# Editing a nanobody against a mannose-6-phosphate isomerase domain

The site posed a problem of mixed chemistry. Aromatic and aliphatic side chains of the target, including Tyr, Phe and Leu, lay among charged ones on a surface of strands and loops, so a binder had to cover the greasy parts while leaving the polar groups a partner or access to water. The target was a mannose-6-phosphate isomerase type II C-terminal domain-containing protein, possibly just one domain of it, from an unclassified Candidatus Bathyarchaeota archaeon.

Target sequence: MELTKTEKPWGHELLLGEWRGWRIKILHIAEGHRLSKQYHRAKVEYMFNLNDETWTFIQPFQVHRPAAREGDVTIVELSKGSDDDIVRLADDYGRIEAPAATYEIREDDSIQTSKEVPVHV

Starting nanobody: QVQLVESGGGLAQAGGSLRLSCAASGRTLSNYDTAWFRQPPGKEREFVAAGTPDGDGTYYADSVKGRFTISRDNAKNTVYLQMNSLKPEDTAVYYCAAMYVDYSSGNTPEGYWGQGTQVTVSS

The predicted pose of the binder on its target:
């Protein structure tokens, strides 16, 4: 069985195998990092947190955000469905896909877009 | 607030067809992910189908692929589930769901469920 490692901004994944549409992955989340706040439109997931030995079942449309607040976290993920159905609600690494851009058309010739000043320093 | 009302359920014969409708009020569904779930007798609610706001992305549970089609009509603010080749195991209460994310307000999801419509498929 060939293991596939995928680097992520929060750590990495190891794909351990696939069987009849189910995938088994190891997620390694580095201390101080977290996945995006997200849900899947159709993917079903079972997550086993190896640090505290708990299971979490995640249905479609269920919002979740795995994180490593103190020390690295290792999660066994058993999932079925597409990885392409993700919706990211918040992401520390800039991976949020915005809705399609639209132009605001005004009655005069100027095009103005108002944005709040960022709350960061 | 969004209110979702399902209709179109009822009794069908195995091999038959039904079309469920989910009418939304309060807000337009044009920016919502939408989905159908079902709860068979004595079982937990399970995913059936989902669609993206623009209608380009559709997703189906394996048990309904090729038989069910999710669609939407944004002008009528309505989501549909066309159910063909019905089987007795499709018997369930069917629920419409909608999810919206307001990226301008800190990405808080808003999720809504309908009250359900009964589908019964006899052999």
């Amino acid at each position: 069985m060939e293991l596939t490692k995928t680097e992520k901004p929060w750590g990495h994944e190891l794909l351990l195998g696939e069987w009849r549409g189910w995938r088994i992955k190891i997620l390694h989340i580095a201390e101080g990092h977290r996945l995006s706040k997200q849900y899947h439109r159709a993917k079903v997931e079972y997550m086993f947190n190896l640090n505290d030995e708990t299971w979490t079942f995640i249905q479609p449309f269920q919002v979740h955000r795995p994180a490593a607040r103190e020390g690295d976290v290792t999660i066994v993920e058993l999932s079925k469905g597409s990885d392409d159905d993700i919706v990211r609600l918040a992401d520390d690494y800039g991976r949020i896909e915005a809705p399609a851009a639209t132009y605001e058309i005004r009655e005069d010739d100027s095009i103005q877009t108002s944005k709040e000043v960022p709350v960061h320093v | 607030q969004v209110q979702l009302v399902e209709s179109g359920g009822g009794l069908a014969q195995a091999g038959g067809s039904l079309r469920l409708s989910c009418a939304a009020s309060g807000r337009t569904l044009s920016n919502y992910d939408t989905a159908w779930f079902r709860q068979p007798p004595g079982k937990e609610r399970e995913f059936v189908a989902a669609g993206t706001p623009d209608g380009d992305g559709t997703y189906y549970a394996d048990s309904v692929k090729g038989r069910f089609t999710i669609s939407r009509d944004n002008a009528k603010n309505t989501v549909y589930l066309q159910m063909n080749s019905l089987k007795p195991e499709d018997t369930a209460v069917y629920y419409c769901a909608a999810m919206y994310v307001d990226y301008s307000s800190g990405n808080t999801p808003e999720g809504y469920w309908g009250q359900g419509t009964q589908v019964t498929v006899s052999s």

All structures and binding effects described here were computed, and none was measured. Numbering runs sequentially along each chain and follows no antibody scheme. Every edit was made to the binder, and each design was compared with the template, meaning the best design up to that point, initially the starting nanobody.

## Design 1: Ala35Val

Ala35, in CDR1, rested against target Phe61. With valine there, predicted affinity fell, and the edit was dropped. The model could not place this variant reliably, but a branched side chain may have been too bulky for the space beside the ring.

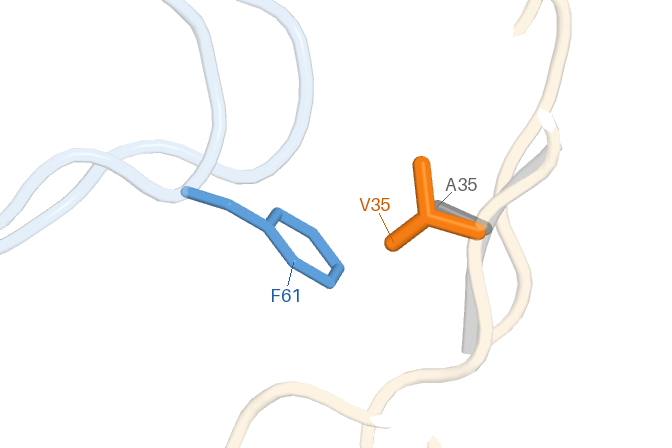
Ala35Val beside target Phe61, with the old side chain in gray, the new one in orange and the target's residues in blue. Each close-up shows one of several predicted models, with close polar atoms joined by dashes; the text goes by what most predictions agree on, which may be fewer bonds.

## Design 2: Ala35His, Val101Ile, Tyr103Leu, Pro109Thr

Besides Ala35 at target Phe61, this design changed CDR3, where Val101 and Pro109 touched target Leu89 and Tyr103 lay against target Ile96 and Pro99. It came out far behind in the prediction and was set aside. No dependable complex emerged. Histidine could have crowded Phe61, as suspected for valine, though any of the edits might have contributed.

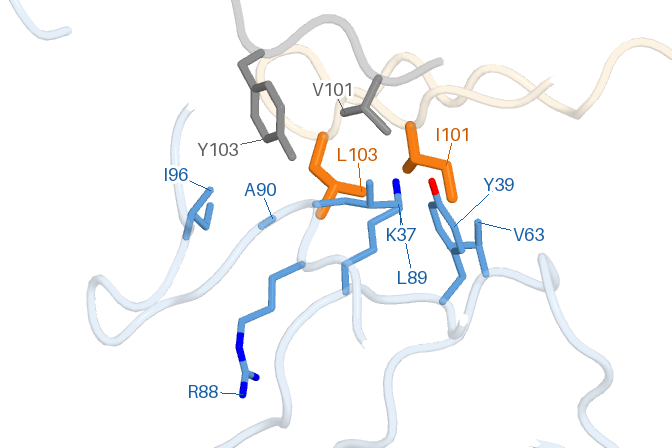
Tyr103Leu and Val101Ile near target Tyr39, Leu89 and Ile96.

## Design 3: Asp33Val, Tyr103Gly, Asn107Phe, Pro109Thr

Asp33 in CDR1 formed a salt bridge with target Arg41, hydrogen-bonded to Tyr39 and touched Phe61. In CDR3, Tyr103 covered target Ile96 and Pro99, Asn107 hydrogen-bonded to the target's Leu89 backbone, and Pro109 also met Leu89.

Predicted affinity dropped steeply, leaving the template unchanged. The placement was uncertain. Valine cannot supply a carboxylate's polar interactions and glycine offers no ring, so several losses plausibly added up.

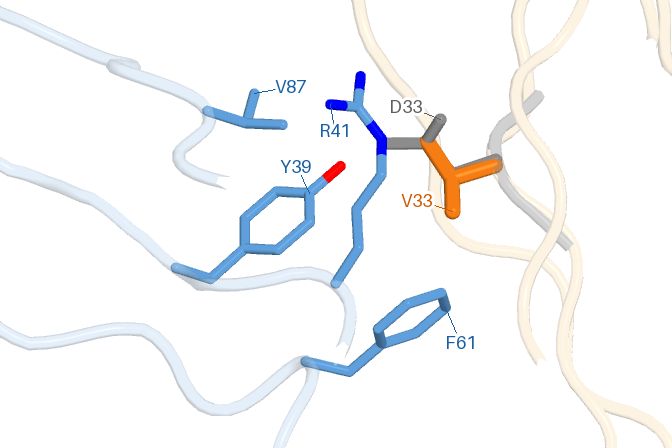
Asp33Val with target Tyr39, Arg41, Phe61 and Val87.

## Design 4: Ser104Arg, Gly111Met

Neither of these CDR3 residues had a lasting contact with the target. The pair came out ahead in the prediction and entered the template.

In a shifted pose, Met111 and the binder's Ala50 both reached target Phe61, while Asn107 lost its hold on Leu89. Arg104 found no stable partner. A flexible, nonpolar methionine suits an aromatic face, so fuller burial of Phe61 was a likely explanation, although the edits were not tested separately.

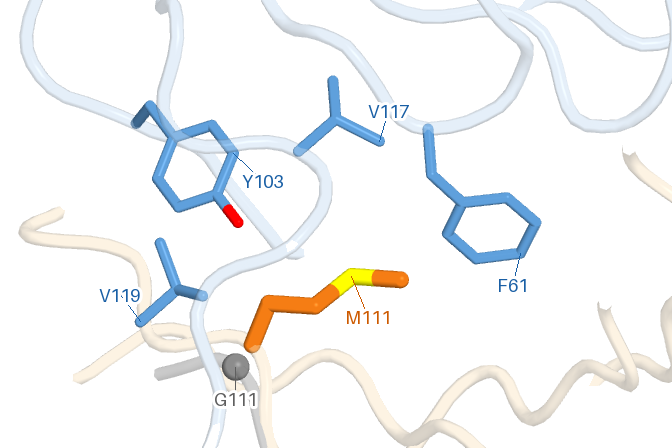
Gly111Met with target Phe61, Tyr103, Val117 and Val119.

## Design 5: Pro53Ala

Pro53, in CDR2, made no consistent contact with the target. Replacing it sharply lowered predicted affinity, so proline stayed. The variant had no trustworthy placement, and contacts did not explain the loss. Proline restricts the backbone and may have shaped the loop that presented the binder's Thr52 and Tyr59 to target Arg41.

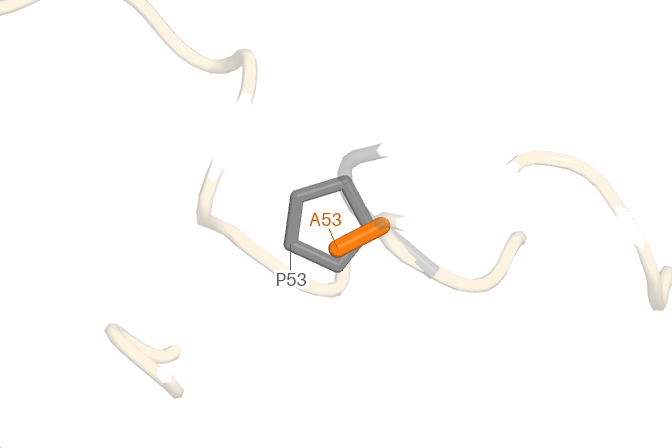
Pro53Ala, with no target residue near enough to be drawn.

## Design 6: Thr52Ser, Met99Leu

Thr52 in CDR2 leaned on target Arg41, and Met99 in CDR3 lay against target Tyr39 and Phe61. The prediction put this design far behind, and it was not kept. Both substitutions were conservative, one removing a methyl group and the other introducing a branch. With no reliable complex to inspect, the cause remained unclear.

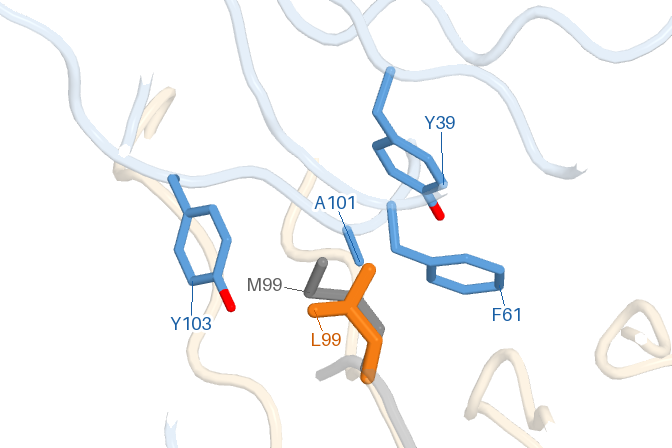
Met99Leu with target Tyr39, Phe61, Ala101 and Tyr103.

## Design 7: Gly57Lys, Met99Leu, Asp102Asn, Asn107Gly

Gly57 in CDR2 and Asp102 in CDR3 had no steady partners. Met99 contacted target Tyr39 and Phe61, while Asn107 by now only grazed target Lys37 and Leu89. Predicted affinity rose, and all four edits were carried forward.

Leu99 kept the aromatic contacts, Gly107 remained marginal, and Lys57 and Asn102 stayed unengaged. The pose shifted, and the binder's Tyr103 gained a hydrogen bond to the target's Arg88 backbone and a contact with Leu89. A reseated CDR3 may have been responsible, but no single edit could be credited. Leucine at 99 was evidently acceptable in this setting.

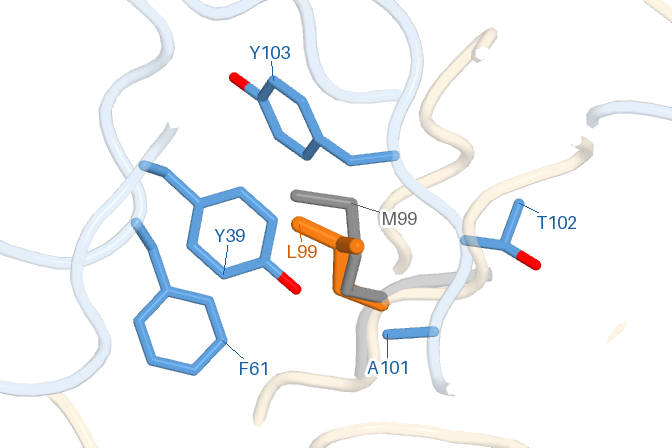
Met99Leu near target Tyr39, Phe61, Thr102 and Tyr103.

## Design 8: Thr52Ser

Thr52, still against target Arg41, was now edited alone. Predicted affinity was essentially unchanged, and the template kept threonine.

Ser52 only brushed Arg41, but the pose adjusted so that the binder's Phe47 met that arginine and its Arg27 formed a salt bridge with target Glu104. These gains may have offset the missing methyl group. Both edits of design 6 had thus been tolerated elsewhere, suggesting that their effects depended on context.

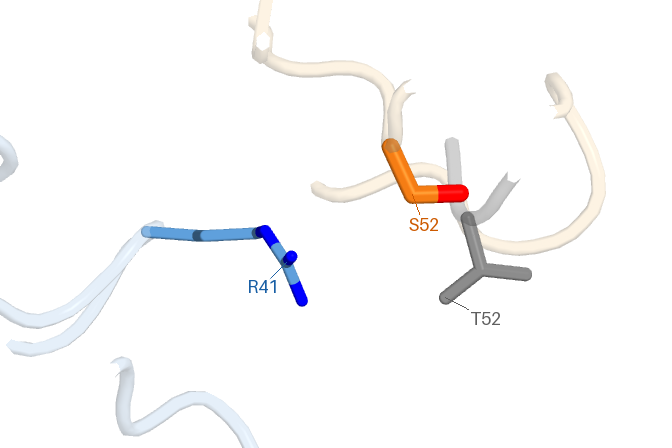
Thr52Ser beside target Arg41.

## Design 9: Asn102Gly

Asn102 had no persistent target contact, though it sat between CDR3 residues that did. The glycine variant fell far behind in the prediction and was discarded.

Gly102 was equally unengaged, but as the pose moved, the binder's Val101 and Tyr103 both left target Leu89, and the hydrogen bond to the Arg88 backbone disappeared. Glycine probably loosened a stretch of loop that had held these neighbors in position.

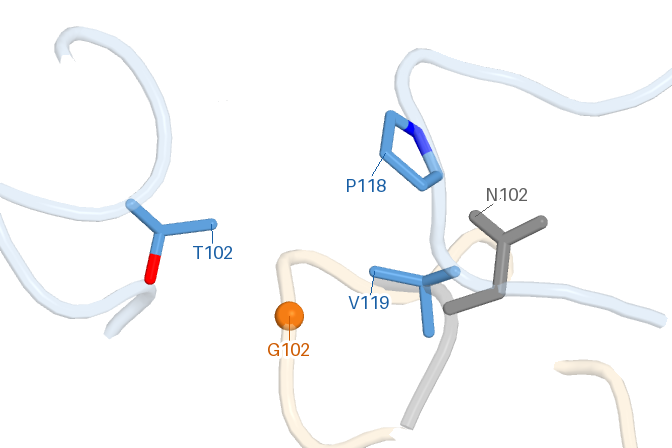
Asn102Gly with target Thr102, Pro118 and Val119.

## Design 10: Tyr112Pro

Tyr112, at the end of CDR3, did not consistently touch the target. Proline brought a large fall in predicted affinity and was not adopted. The complex could not be modelled with confidence. Proline lacks a backbone NH and may have distorted the loop's base, directly beside the binder's Met111.

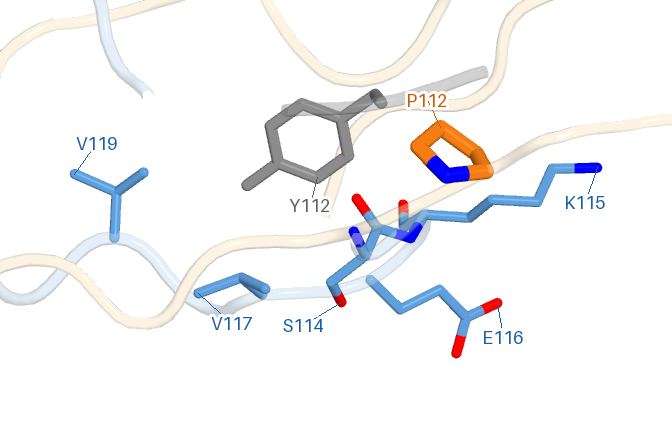
Tyr112Pro near target Ser114, Lys115, Glu116 and Val117.

## Design 11: Leu99Tyr

Leu99 lay against both Tyr39 and Phe61 of the target. With tyrosine, the design came out far behind in the prediction, so leucine remained.

In the shifted pose, Tyr99 touched Phe61 but not Tyr39, and the binder's Met111 lost Phe61. A long, rigid ring seemed to fit this shared space less well than the aliphatic methionine or leucine.

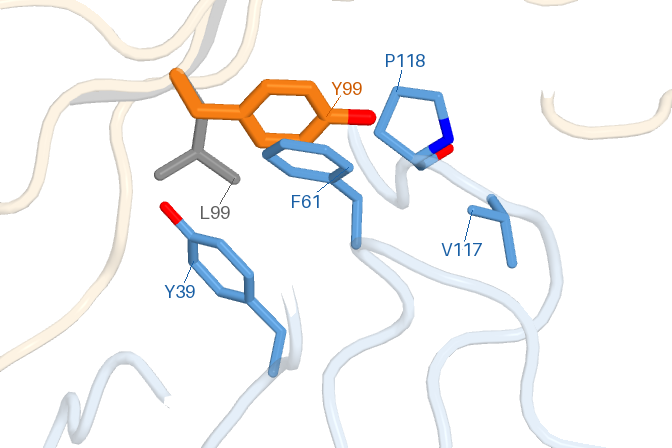
Leu99Tyr with target Tyr39, Phe61, Val117 and Pro118.

## Design 12: Pro109Ala

Pro109 in CDR3 made nonpolar contacts with target Val63 and Leu89. Alanine raised predicted affinity, and this design became the template.

The pose shifted, and Ala109 traded those contacts for a backbone-to-backbone hydrogen bond with target Ser114. The binder's Tyr100 also gained a hydrogen bond to the target's Glu104 backbone, and Val101 reached Tyr39. Removing the proline ring frees an NH and relaxes the chain, which probably let CDR3 settle along the target's backbone.

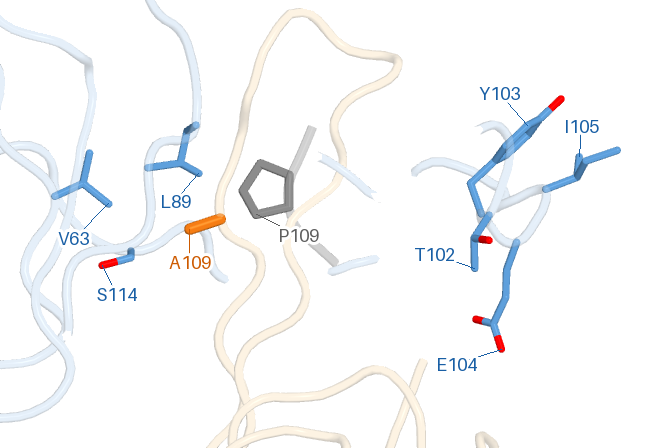
Pro109Ala with target Val63, Leu89, Glu104 and Ser114.

## Design 13: Ala50Trp, Ala109Ser

Ala50 in CDR2 touched target Phe61, and Ala109 was bonded through its backbone to target Ser114. Predicted affinity fell a long way, and neither edit was retained. No credible pose was found. Serine could in principle keep a backbone bond, so an indole crowding Phe61 was the likelier culprit, though this was not isolated.

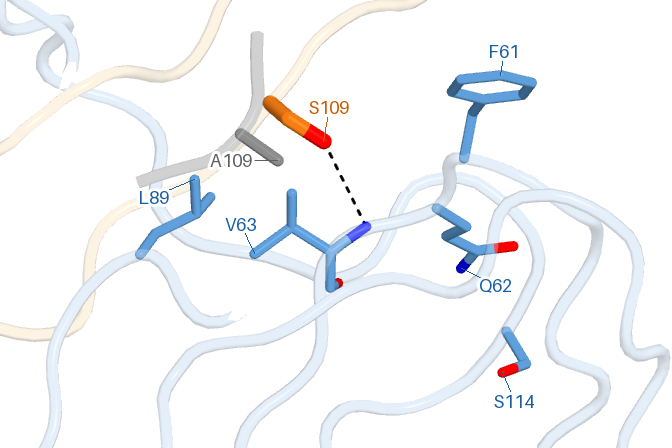
Ala109Ser near target Phe61, Val63, Leu89 and Ser114.

## Design 14: Asp33Gln, Arg104Ser

Asp33 still engaged target Tyr39, Arg41 and Phe61, whereas the binder's Arg104 only skimmed target Tyr103. The design ended far behind in the prediction and was dropped. Its placement was unreliable. Glutamine is longer than aspartate and uncharged, so the salt bridge was a plausible casualty, but a cost from restoring Ser104 could not be excluded.

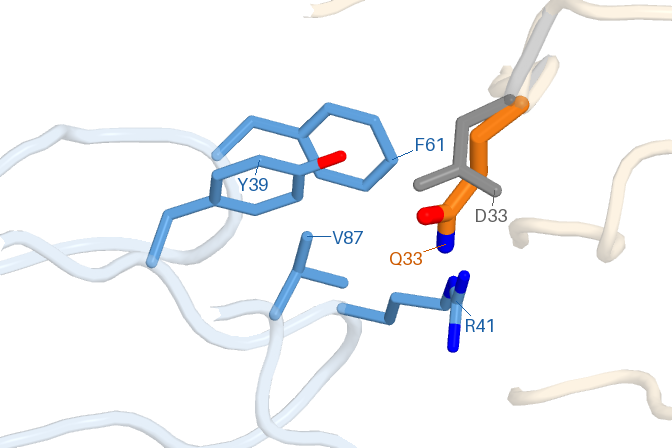
Asp33Gln with target Tyr39, Arg41, Phe61 and Val87.

## Design 15: Arg27Glu, Tyr32Asn, Asp33Arg, Ala109Ile

In CDR1, Arg27 paired with target Glu104 while lying close to the like-charged Arg106, Tyr32 lightly touched Arg106, and Asp33 held target Arg41 and Tyr39. Ala109 bonded to target Ser114. Predicted affinity was much lower, and the template stood.

The nanobody took a different pose. Arg33 hydrogen-bonded to the backbone of target Leu16 and Glu18, Ile109 lay among target Trp19, Trp22, Leu78, Val119 and Val121, Asn32 grazed Trp19 and Arg20, and Glu27 had no partner. The charge reversals would have set like charges against Glu104 and Arg41, probably disfavoring the original site, and the new contacts did not compensate.

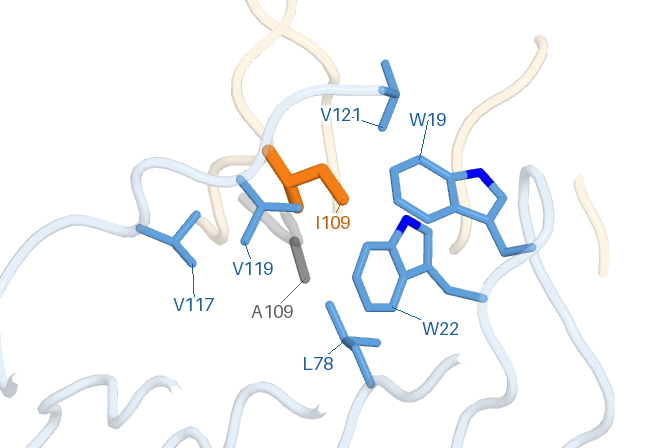
Ala109Ile among target Trp19, Trp22, Leu78, Val119 and Val121.

## Design 16: Thr34Ile, Tyr59Arg, Val101Ala, Tyr103Val

Thr34 in CDR1 was at the edge of target Phe61, and Tyr59 in CDR2 covered target Arg41, Ala42 and Asp85. Val101 touched target Tyr39 and Leu89, while Tyr103 bonded to the target's Arg88 backbone and met Leu89, Ile96 and Ala98.

The prediction placed this design far behind, and its edits were abandoned. No pose was convincing. Smaller CDR3 side chains would cover less nonpolar surface, and Arg59 might repel target Arg41, but these effects could not be separated.

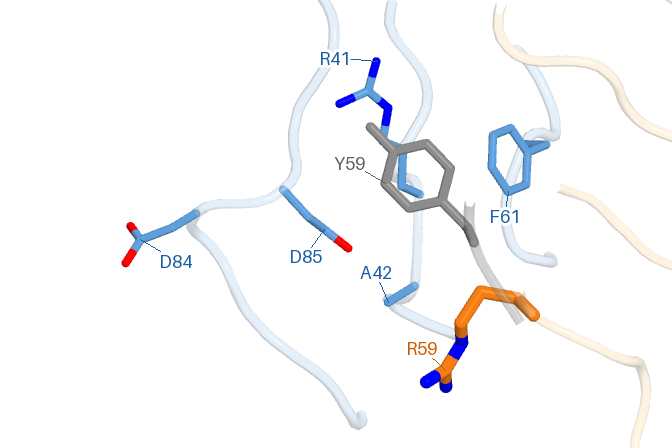
Tyr59Arg near target Arg41, Ala42, Asp84 and Asp85.

## Design 17: Tyr32Ala, Ala50Val, Tyr100Ile, Arg104Gly

Tyr32 grazed target Arg106, and Ala50 touched Phe61. Tyr100 in CDR3 lay against target Arg106 and bonded to the Glu104 backbone, while Arg104 brushed target Tyr103. Predicted affinity dropped substantially, so the template was unchanged.

Val50 reached target Arg41 as well as Phe61, and Ala109 gained Leu89. However, Ala32, Ile100 and Gly104 made no steady contacts, and the binder's Tyr103 lost Arg88 and Leu89. Losing the anchors of both CDR3 tyrosines probably outweighed the gains.

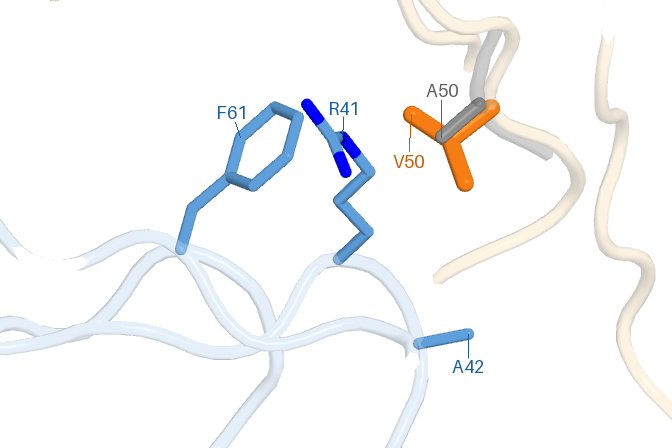
Ala50Val with target Arg41, Ala42 and Phe61.

## The resulting nanobody

Design 12 was the best overall, carrying Gly57Lys, Met99Leu, Asp102Asn, Ser104Arg, Asn107Gly, Pro109Ala and Gly111Met. It came out far ahead of the starting nanobody in the prediction, with moderate confidence in its modelled interface.

Final sequence: QVQLVESGGGLAQAGGSLRLSCAASGRTLSNYDTAWFRQPPGKEREFVAAGTPDGDKTYYADSVKGRFTISRDNAKNTVYLQMNSLKPEDTAVYYCAALYVNYRSGGTAEMYWGQGTQVTVSS

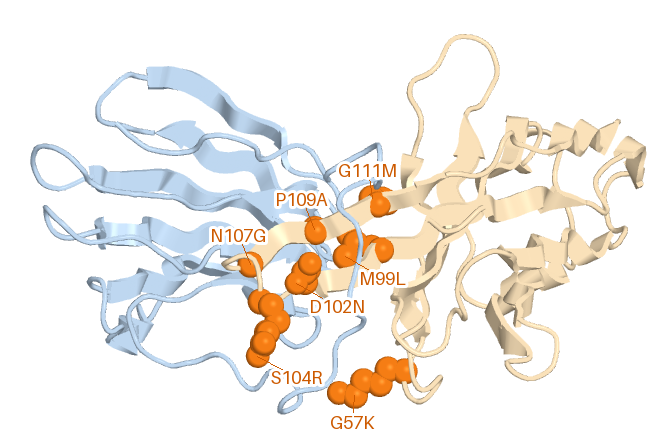
The whole final complex, with the target in pale blue, the binder in pale orange and the side chains that differ from the start as orange spheres.

## What the predictions favored at this site

The predictions favored a close nonpolar enclosure of target Phe61, built from the binder's Ala35, Phe37, Ala50, Leu99 and Met111. Position 35 did best small, and position 99 aliphatic. Larger residues at 50 appeared only in combined designs, all of which fell behind.

Around that core, the favored design matched the target's charges, with Asp33 at target Arg41 and Tyr39, Asp62 at Lys80, Arg27 at Glu104 and Glu110 at Arg106. Every design replacing Asp33 fell far behind, though always with other edits. The binder's Phe47 and Tyr59 covered the target loop around Ala42, while position 52 tolerated serine in the later template.

In CDR3, the predictions favored nonpolar Val101 against target Tyr39 and Leu89, and tyrosines at 100 and 103 that combined surface contact with hydrogen bonds to the target's backbone. Gly107, Ala109 and Met111 added bonds through their own backbones to target Lys37, Ser114 and Gln112, with alanine preferred over proline at 109.

The predictions argued against crowding Phe61, reversing the CDR1 charges, and assuming that a residue without contacts was free to change. Removing Pro53, or placing glycine at 102 or proline at 112, each carried a large predicted cost, most likely through loop shape.